# Reading a VHH interface on a YozE SAM-like domain, substitution by substitution

The surface in question lies mostly on helices of the target, a YozE SAM-like domain-containing protein from Vagococcus. It mixes acidic residues (E48, D58, D61, E65, D66) with greasy and aromatic ones (Y40, M57, W64, L68, I69), and a loop from Q73 to Y78 lies at its edge. The binder is a nanobody. Every structure and every binding effect described here was computed; nothing was measured at the bench.

Target sequence: MRSFYDYILSQRQARIDTARSRLCEAIAQDSQFPKHDSSYHRISSYLEDYGDYVETMDVFDLLWEDYLIATKQTDSKY

Starting nanobody: EVQLVESGGGLVQAGDSLRLSCTASGRTSRIKRMAWFRQAPGKEREFVSVITWDGSSTDYADSVRGRFSISADSAKNTVYLQMNSLKPEDTAVYYCAVSVFSSGLYVGSPEWYFHWGQGTQVTVSS

A model of the two together, with the target as the first chain:
């Protein structure tokens, strides 16, 4: 399973200036980021505590949603 | 950061009604959907119902459709599950869960929810 950090690296768009691309780039440049962690809670907490570069956590949630969809695509049940 | 508290569970008889409540607190501005799941002893957690936070869309598991009704009071950060015509097989711990995700693709999957309440017991005797 690809980590969230590795997913973020795949989503970098150096010439695009959006809230999404800015967060991807900032995470990629954060040397203290928990690169091997796949826990939504731990990464969310890290960004709240140490992510001075995060404009809003809504952008992080959208990135995490994209990551889950790319990883899980077909698993749905009721 | 999001805390969920369920209430309203109890012991009732078959055919009775019960109303569950789930109140969210903390960082509620990111909430997109709230759902009810349930878990009977020895079974996996199963989807019951989901509502969009603004109340515009609802869905139900087939086993409860027509008997249960989900609603929201956004002013109180509270979601309700009205359970009518209760059956012994409805006996379970009922969990409230919150999704922060915009897509509705996986709303029935417990893995789509990262914020859960502690549960409230519903017991339906025959």
């Amino acid at each position: 399973m690809r980590s969230f950090y590795d997913y973020i690296l795949s989503q970098r768009q150096a010439r695009i200036d959006t809230a999404r691309s800015r967060l991807c780039e900032a995470i990629a440049q954060d040397s203290q980021f928990p690169k091997h962690d796949s826990s939504y809670h731990r990464i969310s907490s890290y960004l709240e505590d140490y992510g001075d570069y995060v404009e809003t956590m809504d952008v992080f949630d959208l990135l995490w949603e994209d990551y889950l969809i790319a990883t899980k695509q077909t698993d749905s049940k009721y | 950061e999001v805390q969920l508290v369920e209430s309203g569970g109890g012991l009732v008889q078959a055919g009775d009604s019960l109303r569950l409540s789930c109140t969210a607190s903390g960082r509620t501005s990111r909430i997109k959907r709230m759902a009810w799941f349930r878990q009977a002893p020895g079974k996996e957690r199963e989807f019951v119902s989901v509502i969009t936070w603004d109340g515009s869309s609802t869905d139900y598991a087939d086993s409860v459709r027509g008997r249960f009704s989900i609603s929201a009071d956004s002013a109180k950060n509270t979601v309700y599950l009205q359970m009518n015509s209760l059956k012994p097989e409805d006996t379970a711990v009922y969990y409230c869960a919150v999704s922060v995700f915009s897509s509705g693709l996986y709303v029935g999957s417990p893995e789509w929810y990262f914020h859960w309440g502690q549960g409230t017991q519903v017991t339906v005797s025959s």

Numbering is sequential along each chain, not an antibody scheme. In the starting model, the binder's CDR1 arginines R27 and R30 faced target E48, with R30 also reaching D61 and Y40. Its CDR3 laid F101, W112 and F114 over the greasy patch around L68. Each variant below was compared with the template, meaning the best design up to that point, and replaced it only if predicted to be better.

## F101N

F101 sits in CDR3, and in the starting design its ring rested against target W64, E65 and L68. This substitution swapped the ring for a small polar amide.

The variant was predicted to be strongly deleterious, so F101 stayed. The model gave no dependable placement for the asparagine version, which leaves its contacts unknown. A likely reason is that asparagine is too small and polar to replace an aromatic ring beside W64 and L68.

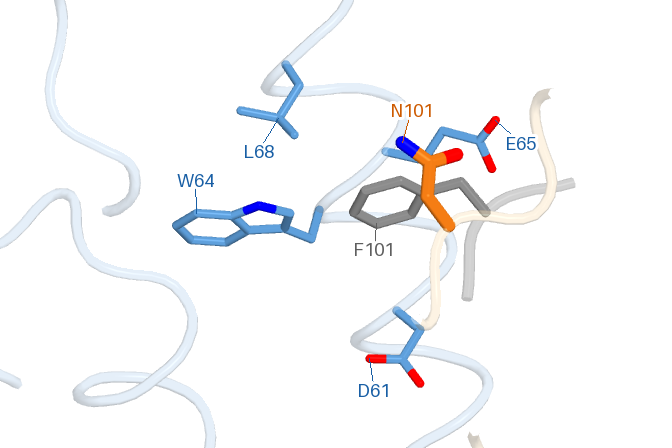
Close-up of F101N, with the old side chain in gray, the new one in orange and target residues D61, W64, E65 and L68 in blue. Dashes in these pictures mark polar contacts in a single prediction; only those that persist from model to model count as bonds in the text.

## S102M + S103R

These neighbors in CDR3 both hydrogen-bonded to target E65 through their backbones, while their short side chains added little. The variant put a longer, greasy side chain at 102 and a long, positively charged one at 103.

Predicted affinity rose, and both substitutions entered the template. The two backbone hydrogen bonds to E65 were kept, and G104 added a third. R103 also lay against E65 and formed a salt bridge with D66. Positive charge probably suits this acidic stretch, though the pair was changed together and M102 may have contributed too.

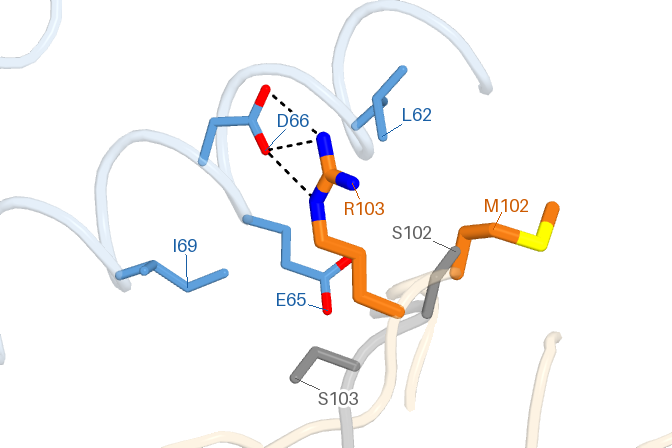
Close-up of S102M and S103R, with target residues L62, E65, D66 and I69.

## S99G

S99 lies near the start of CDR3 and had no steady contact with the target. Glycine removed its small side chain.

By the model, this variant was much less likely to bind, and S99 was retained. No reliable arrangement of the complex came out of the prediction. Since S99 touched nothing on the target, the contacts cannot explain the loss; glycine's extra flexibility may have loosened the loop.

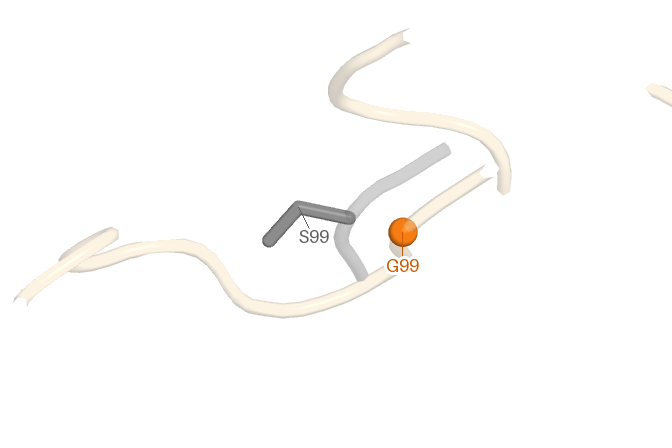
Close-up of S99G, where no target residue is close enough to be drawn.

## R30G + E111P

R30, in CDR1, was busy: it hydrogen-bonded to target Y40 and S44, formed salt bridges with E48 and D61, and lay against M57. E111, in CDR3, only grazed Y78 in this template. The variant replaced them with glycine and proline.

The complex was predicted to be heavily destabilized, and neither change was kept. The model could not place the variant with confidence. Losing the positive charge opposite E48 and D61 would be expected to hurt, but proline can also disturb a loop, so the damage cannot be assigned to one substitution.

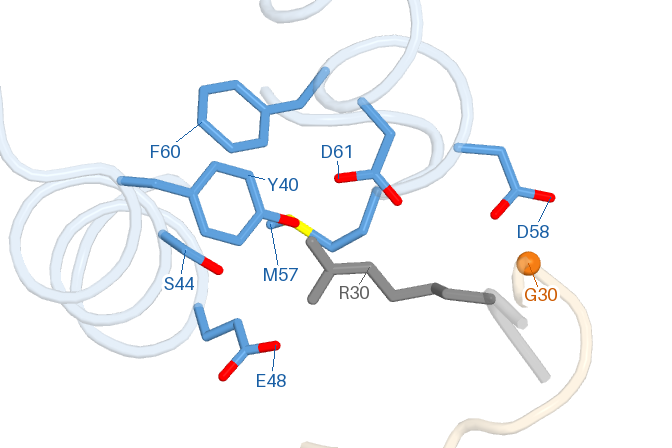
Close-up of R30G, with target residues Y40, S44, E48, M57, D58, F60 and D61.

## V100F

V100, next to F101 in CDR3, made contact with target D61. Phenylalanine offered a larger, aromatic side chain at the same spot.

This single substitution was predicted to be beneficial, and F100 joined the template. The new residue still touched D61 and gained no other listed partner. The contacts therefore don't account for the gain, although the larger side chain may simply bury more surface.

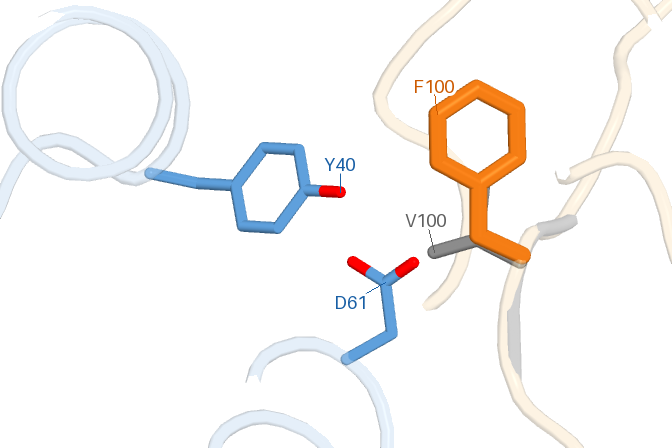
Close-up of V100F, with target residues Y40 and D61.

## W53K + Y106F + F114M

Three sites changed at once. W53, in CDR2, had no steady target contact. Y106, in CDR3, lay against target I69 and K72. F114, also in CDR3, covered Y40 and L68 and hydrogen-bonded to H41 through its backbone.

The variant was more likely to bind, by the model, and all three substitutions were carried forward. K53 still made no steady contact, and F106 kept both of its neighbors. M114 held Y40 and the backbone bond to H41 but lost L68. Nothing in this list explains the improvement, and the three contributions cannot be separated.

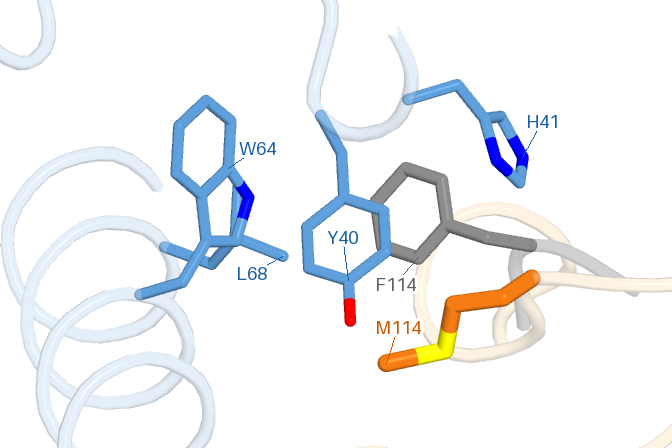
Close-up of F114M, with target residues Y40, H41, W64 and L68.

## K32R

K32, in CDR1, formed a salt bridge with target D58. Arginine carries the same positive charge on a bulkier head group, so this was a conservative swap.

Even so, predicted affinity fell, and K32 stayed in the template. R32 made the same salt bridge with D58, so the contact list gives no reason for the drop. The bulkier group may fit less comfortably here.

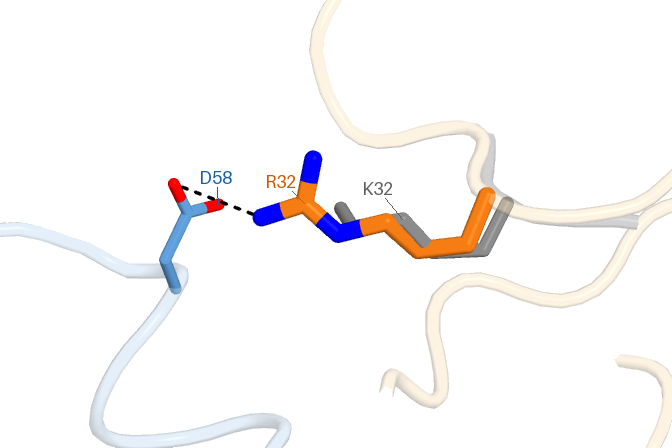
Close-up of K32R, with target residue D58.

## G104A + L105I + V107I

All three positions are in CDR3. G104 gave a backbone hydrogen bond to target E65, L105 rested on I69, and V107 had no steady contact. The substitutions added a methyl group at 104, changed the branching at 105 and slightly enlarged 107.

The variant was predicted to stabilize the complex by a large margin, and the whole set was adopted. The binder shifted on the target. A104 lost the bond to E65, but I105 now touched both I69 and T74, F101 reached Y40, R103 added a salt bridge with E65, and framework F47 met Y78. In exchange, F100 let go of D61, F106 of K72, and M114 of its backbone bond to H41. The new arrangement as a whole probably drove the gain; no single substitution can claim it.

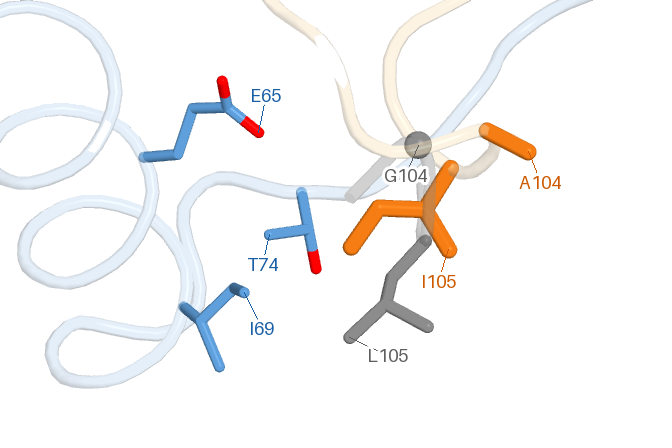
Close-up of G104A and L105I, with target residues E65, I69 and T74.

## D59N + F101T + G108R

After the shift, F101 covered target Y40, W64, E65 and L68. D59, in CDR2, had no steady contact, and G108, in CDR3, came only marginally near S76 and Y78. The variant brought in asparagine, threonine and arginine.

It was predicted to be far weaker, and the template was unchanged. The model offered no trustworthy placement for any of the new residues. Threonine lacks the ring that covered four target residues, which could account for much of the loss, but D59N and G108R may have added to it.

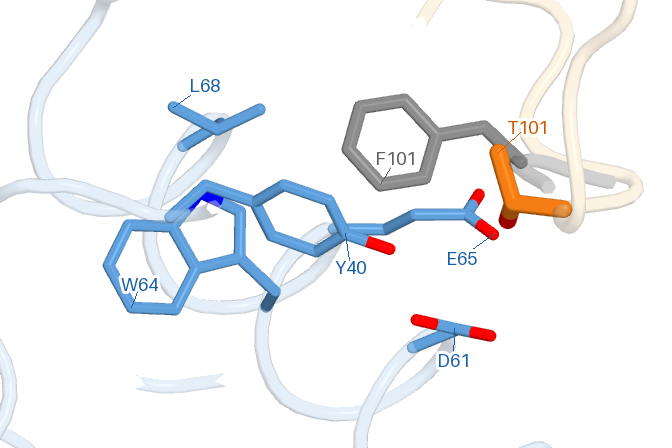
Close-up of F101T laid onto the earlier design's pose, with target residues Y40, D61, W64, E65 and L68.

## F101K + S109Q

The same F101 was replaced here by lysine, long but charged. S109, in CDR3, had only a slight contact with target S76 and became glutamine.

This pair was predicted to be severely deleterious, so both original residues remained. Again the new contacts could not be read with confidence. Lysine could in principle pair with E65, yet its charge is probably a poor match for W64 and L68. The role of S109Q stays open.

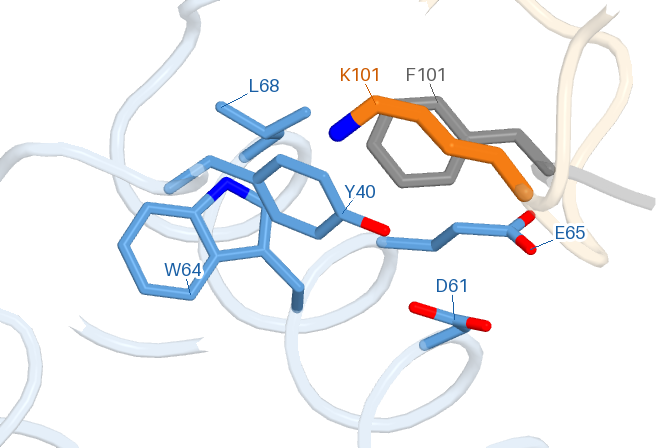
Close-up of F101K laid onto the earlier design's pose, with target residues Y40, D61, W64, E65 and L68.

## K32R + W112T

K32R came up again, this time with a change at W112. K32 still held its salt bridge with target D58, while the CDR3 tryptophan lay over L68, Q73 and T74.

The model put this variant far below the template, and it was dropped. No dependable arrangement was available to show what R32 or T112 touched. K32R alone had cost less, which hints that losing the broad tryptophan surface mattered, although that earlier comparison used a different template.

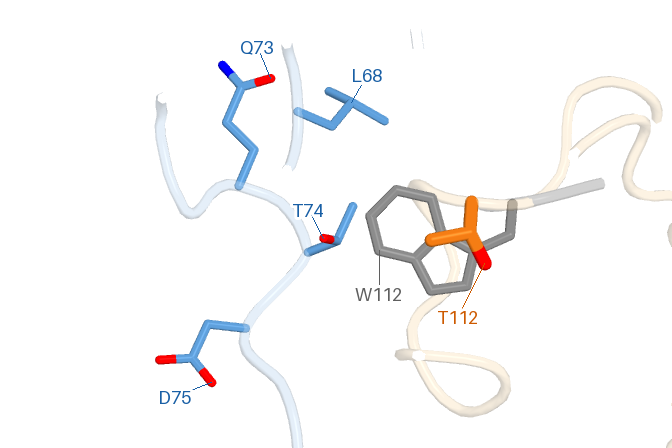
Close-up of W112T, with target residues L68, Q73, T74 and D75.

## F100L + M102F + F106V

F100 now made only light contact with target Y40, D61 and E65. M102 gave its backbone hydrogen bond to E65, and F106 covered E65, L68, I69 and T74. The variant took the ring away at 100 and 106 and added one at 102.

Predicted affinity fell sharply, and F100, M102 and F106 were all retained. The variant's contacts could not be resolved. Valine is much smaller than the phenylalanine that spanned four target residues, a plausible source of trouble, but the other two changes cannot be excluded.

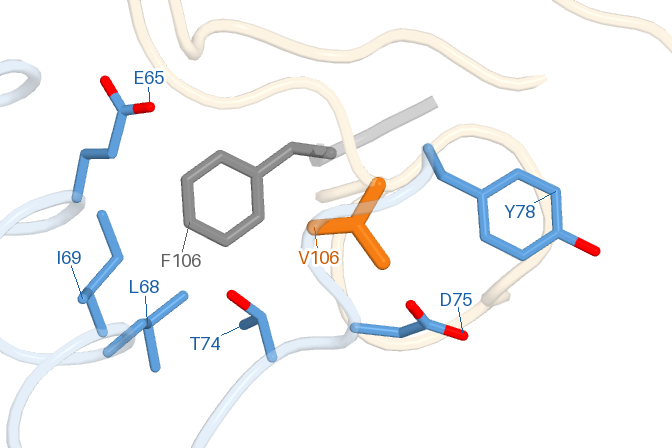
Close-up of F106V, with target residues E65, L68, I69, T74, D75 and Y78.

## D59G + F106L + S109N

F106 was tested with leucine, which is greasy but not aromatic. D59 had no steady target contact, and S109 only skimmed S76.

The complex was predicted to be strongly destabilized, and the template stood. This time the new contacts were readable: L106 just grazed L68 and K72, N109 came near K72, and G59 touched nothing steadily. F100 regained D61, E111 paired with K72, and W112 reached E65, but R30 lost S44, F101 lost Y40 and W112 lost T74. The smaller leucine probably covered the patch less well, though three changes were made together.

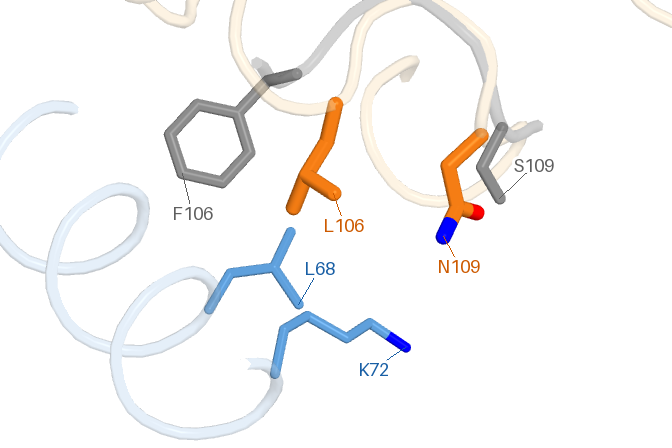
Close-up of F106L and S109N, with the old binder laid onto the new pose and target residues L68 and K72.

## M102S + R103S + M114F

This variant restored the starting residues at three positions. M102 made a backbone hydrogen bond to target E65. R103 did the same, and its side chain lay against E65 and I69 and formed salt bridges with E65 and D66. M114 rested on Y40 and H41.

The restoration was predicted to be highly unfavorable, so the newer residues stayed. Both serines kept their backbone bonds to E65, and F114 still covered Y40 and H41. What disappeared was everything the R103 side chain had done, and that lost charge pairing is the likeliest reason.

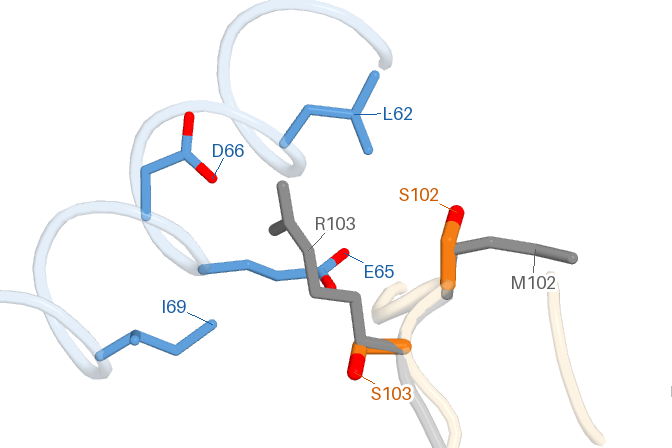
Close-up of M102S and R103S, with target residues L62, E65, D66 and I69.

## R30L + K32H + S109N

Two CDR1 charges were altered together. R30 bonded to target Y40 and S44, paired with E48 and D61, and lay against M57; K32 paired with D58. S109, in CDR3, again had only a faint contact with S76.

By the model, the variant was much less likely to bind, and nothing was carried forward. Its contacts could not be determined reliably. Leucine cannot pair with E48 or D61, and histidine is usually a weaker partner for D58 than lysine, so reduced positive charge is a reasonable explanation for the set as a whole.

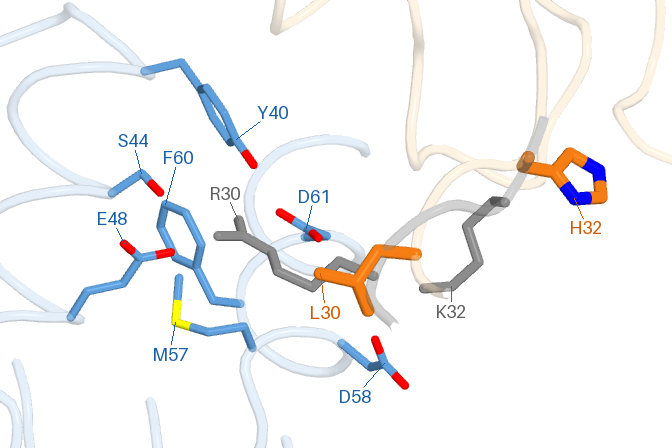
Close-up of R30L and K32H, with target residues Y40, S44, E48, M57, D58, F60 and D61.

## F106I

Here F106 was changed on its own, from an aromatic ring to a branched aliphatic side chain. The phenylalanine had been covering target E65, L68, I69 and T74.

The single substitution was predicted to be strongly deleterious, and F106 was kept. I106 held no steady contact at all. F100 returned to D61, and W112 gained a hydrogen bond and surface contact with E65, but F101 lost Y40 and R103 no longer lay against E65 or I69. Isoleucine probably lacks the flat, wide surface that the ring provided.

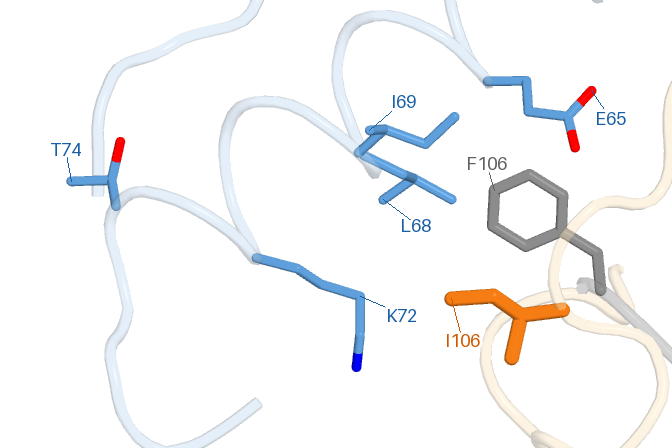
Close-up of F106I, with target residues E65, L68, I69, K72 and T74.

## The best design

The template left standing was the one formed by G104A + L105I + V107I on top of the earlier gains. It differed from the start by W53K, V100F, S102M, S103R, G104A, L105I, Y106F, V107I and F114M, and its predicted affinity was far higher.

Final nanobody: EVQLVESGGGLVQAGDSLRLSCTASGRTSRIKRMAWFRQAPGKEREFVSVITKDGSSTDYADSVRGRFSISADSAKNTVYLQMNSLKPEDTAVYYCAVSFFMRAIFIGSPEWYMHWGQGTQVTVSS

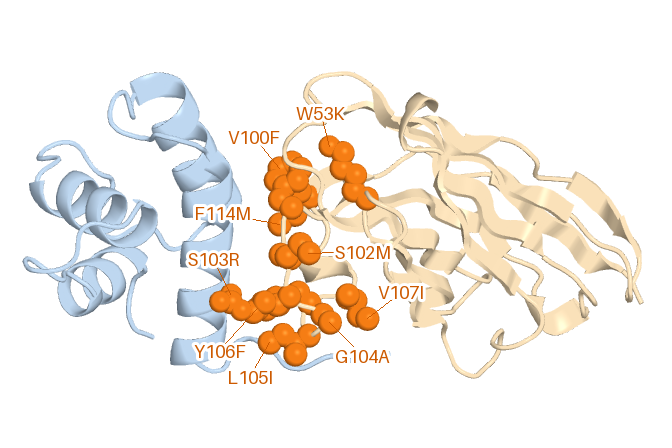
The whole final complex, with the target in pale blue, the binder in pale orange and the side chains that differ from the start as orange spheres.

## What this target wants from a binder

The predictions favored aromatic rings in CDR3 over the greasy patch. Position 101 needed phenylalanine against Y40, W64, E65 and L68: asparagine failed there alone, and threonine and lysine failed in combinations. Position 106 also wanted a ring. Isoleucine alone was far worse, and valine and leucine fared no better in company. W112 looked valuable beside L68, Q73 and T74, but it was tested only together with K32R.

Positive charge suited the acidic residues. R30 served E48 and D61, and R103 served E65 and D66, although both were always changed alongside other residues. K32 matched D58, and even arginine was predicted to be worse there. The binder's own E1 sat close to E48 with like charge, a possible weak point that no variant examined.

Contacts were not the whole story. S99 touched nothing, yet glycine there was heavily penalized, so quiet loop positions deserve care. The 104, 105 and 107 changes worked as a set, and their separate value remains unknown. For this surface, the predictions favor keeping the rings at 101 and 106, keeping positive charge at 30, 32 and 103, and avoiding small or polar replacements at position 101.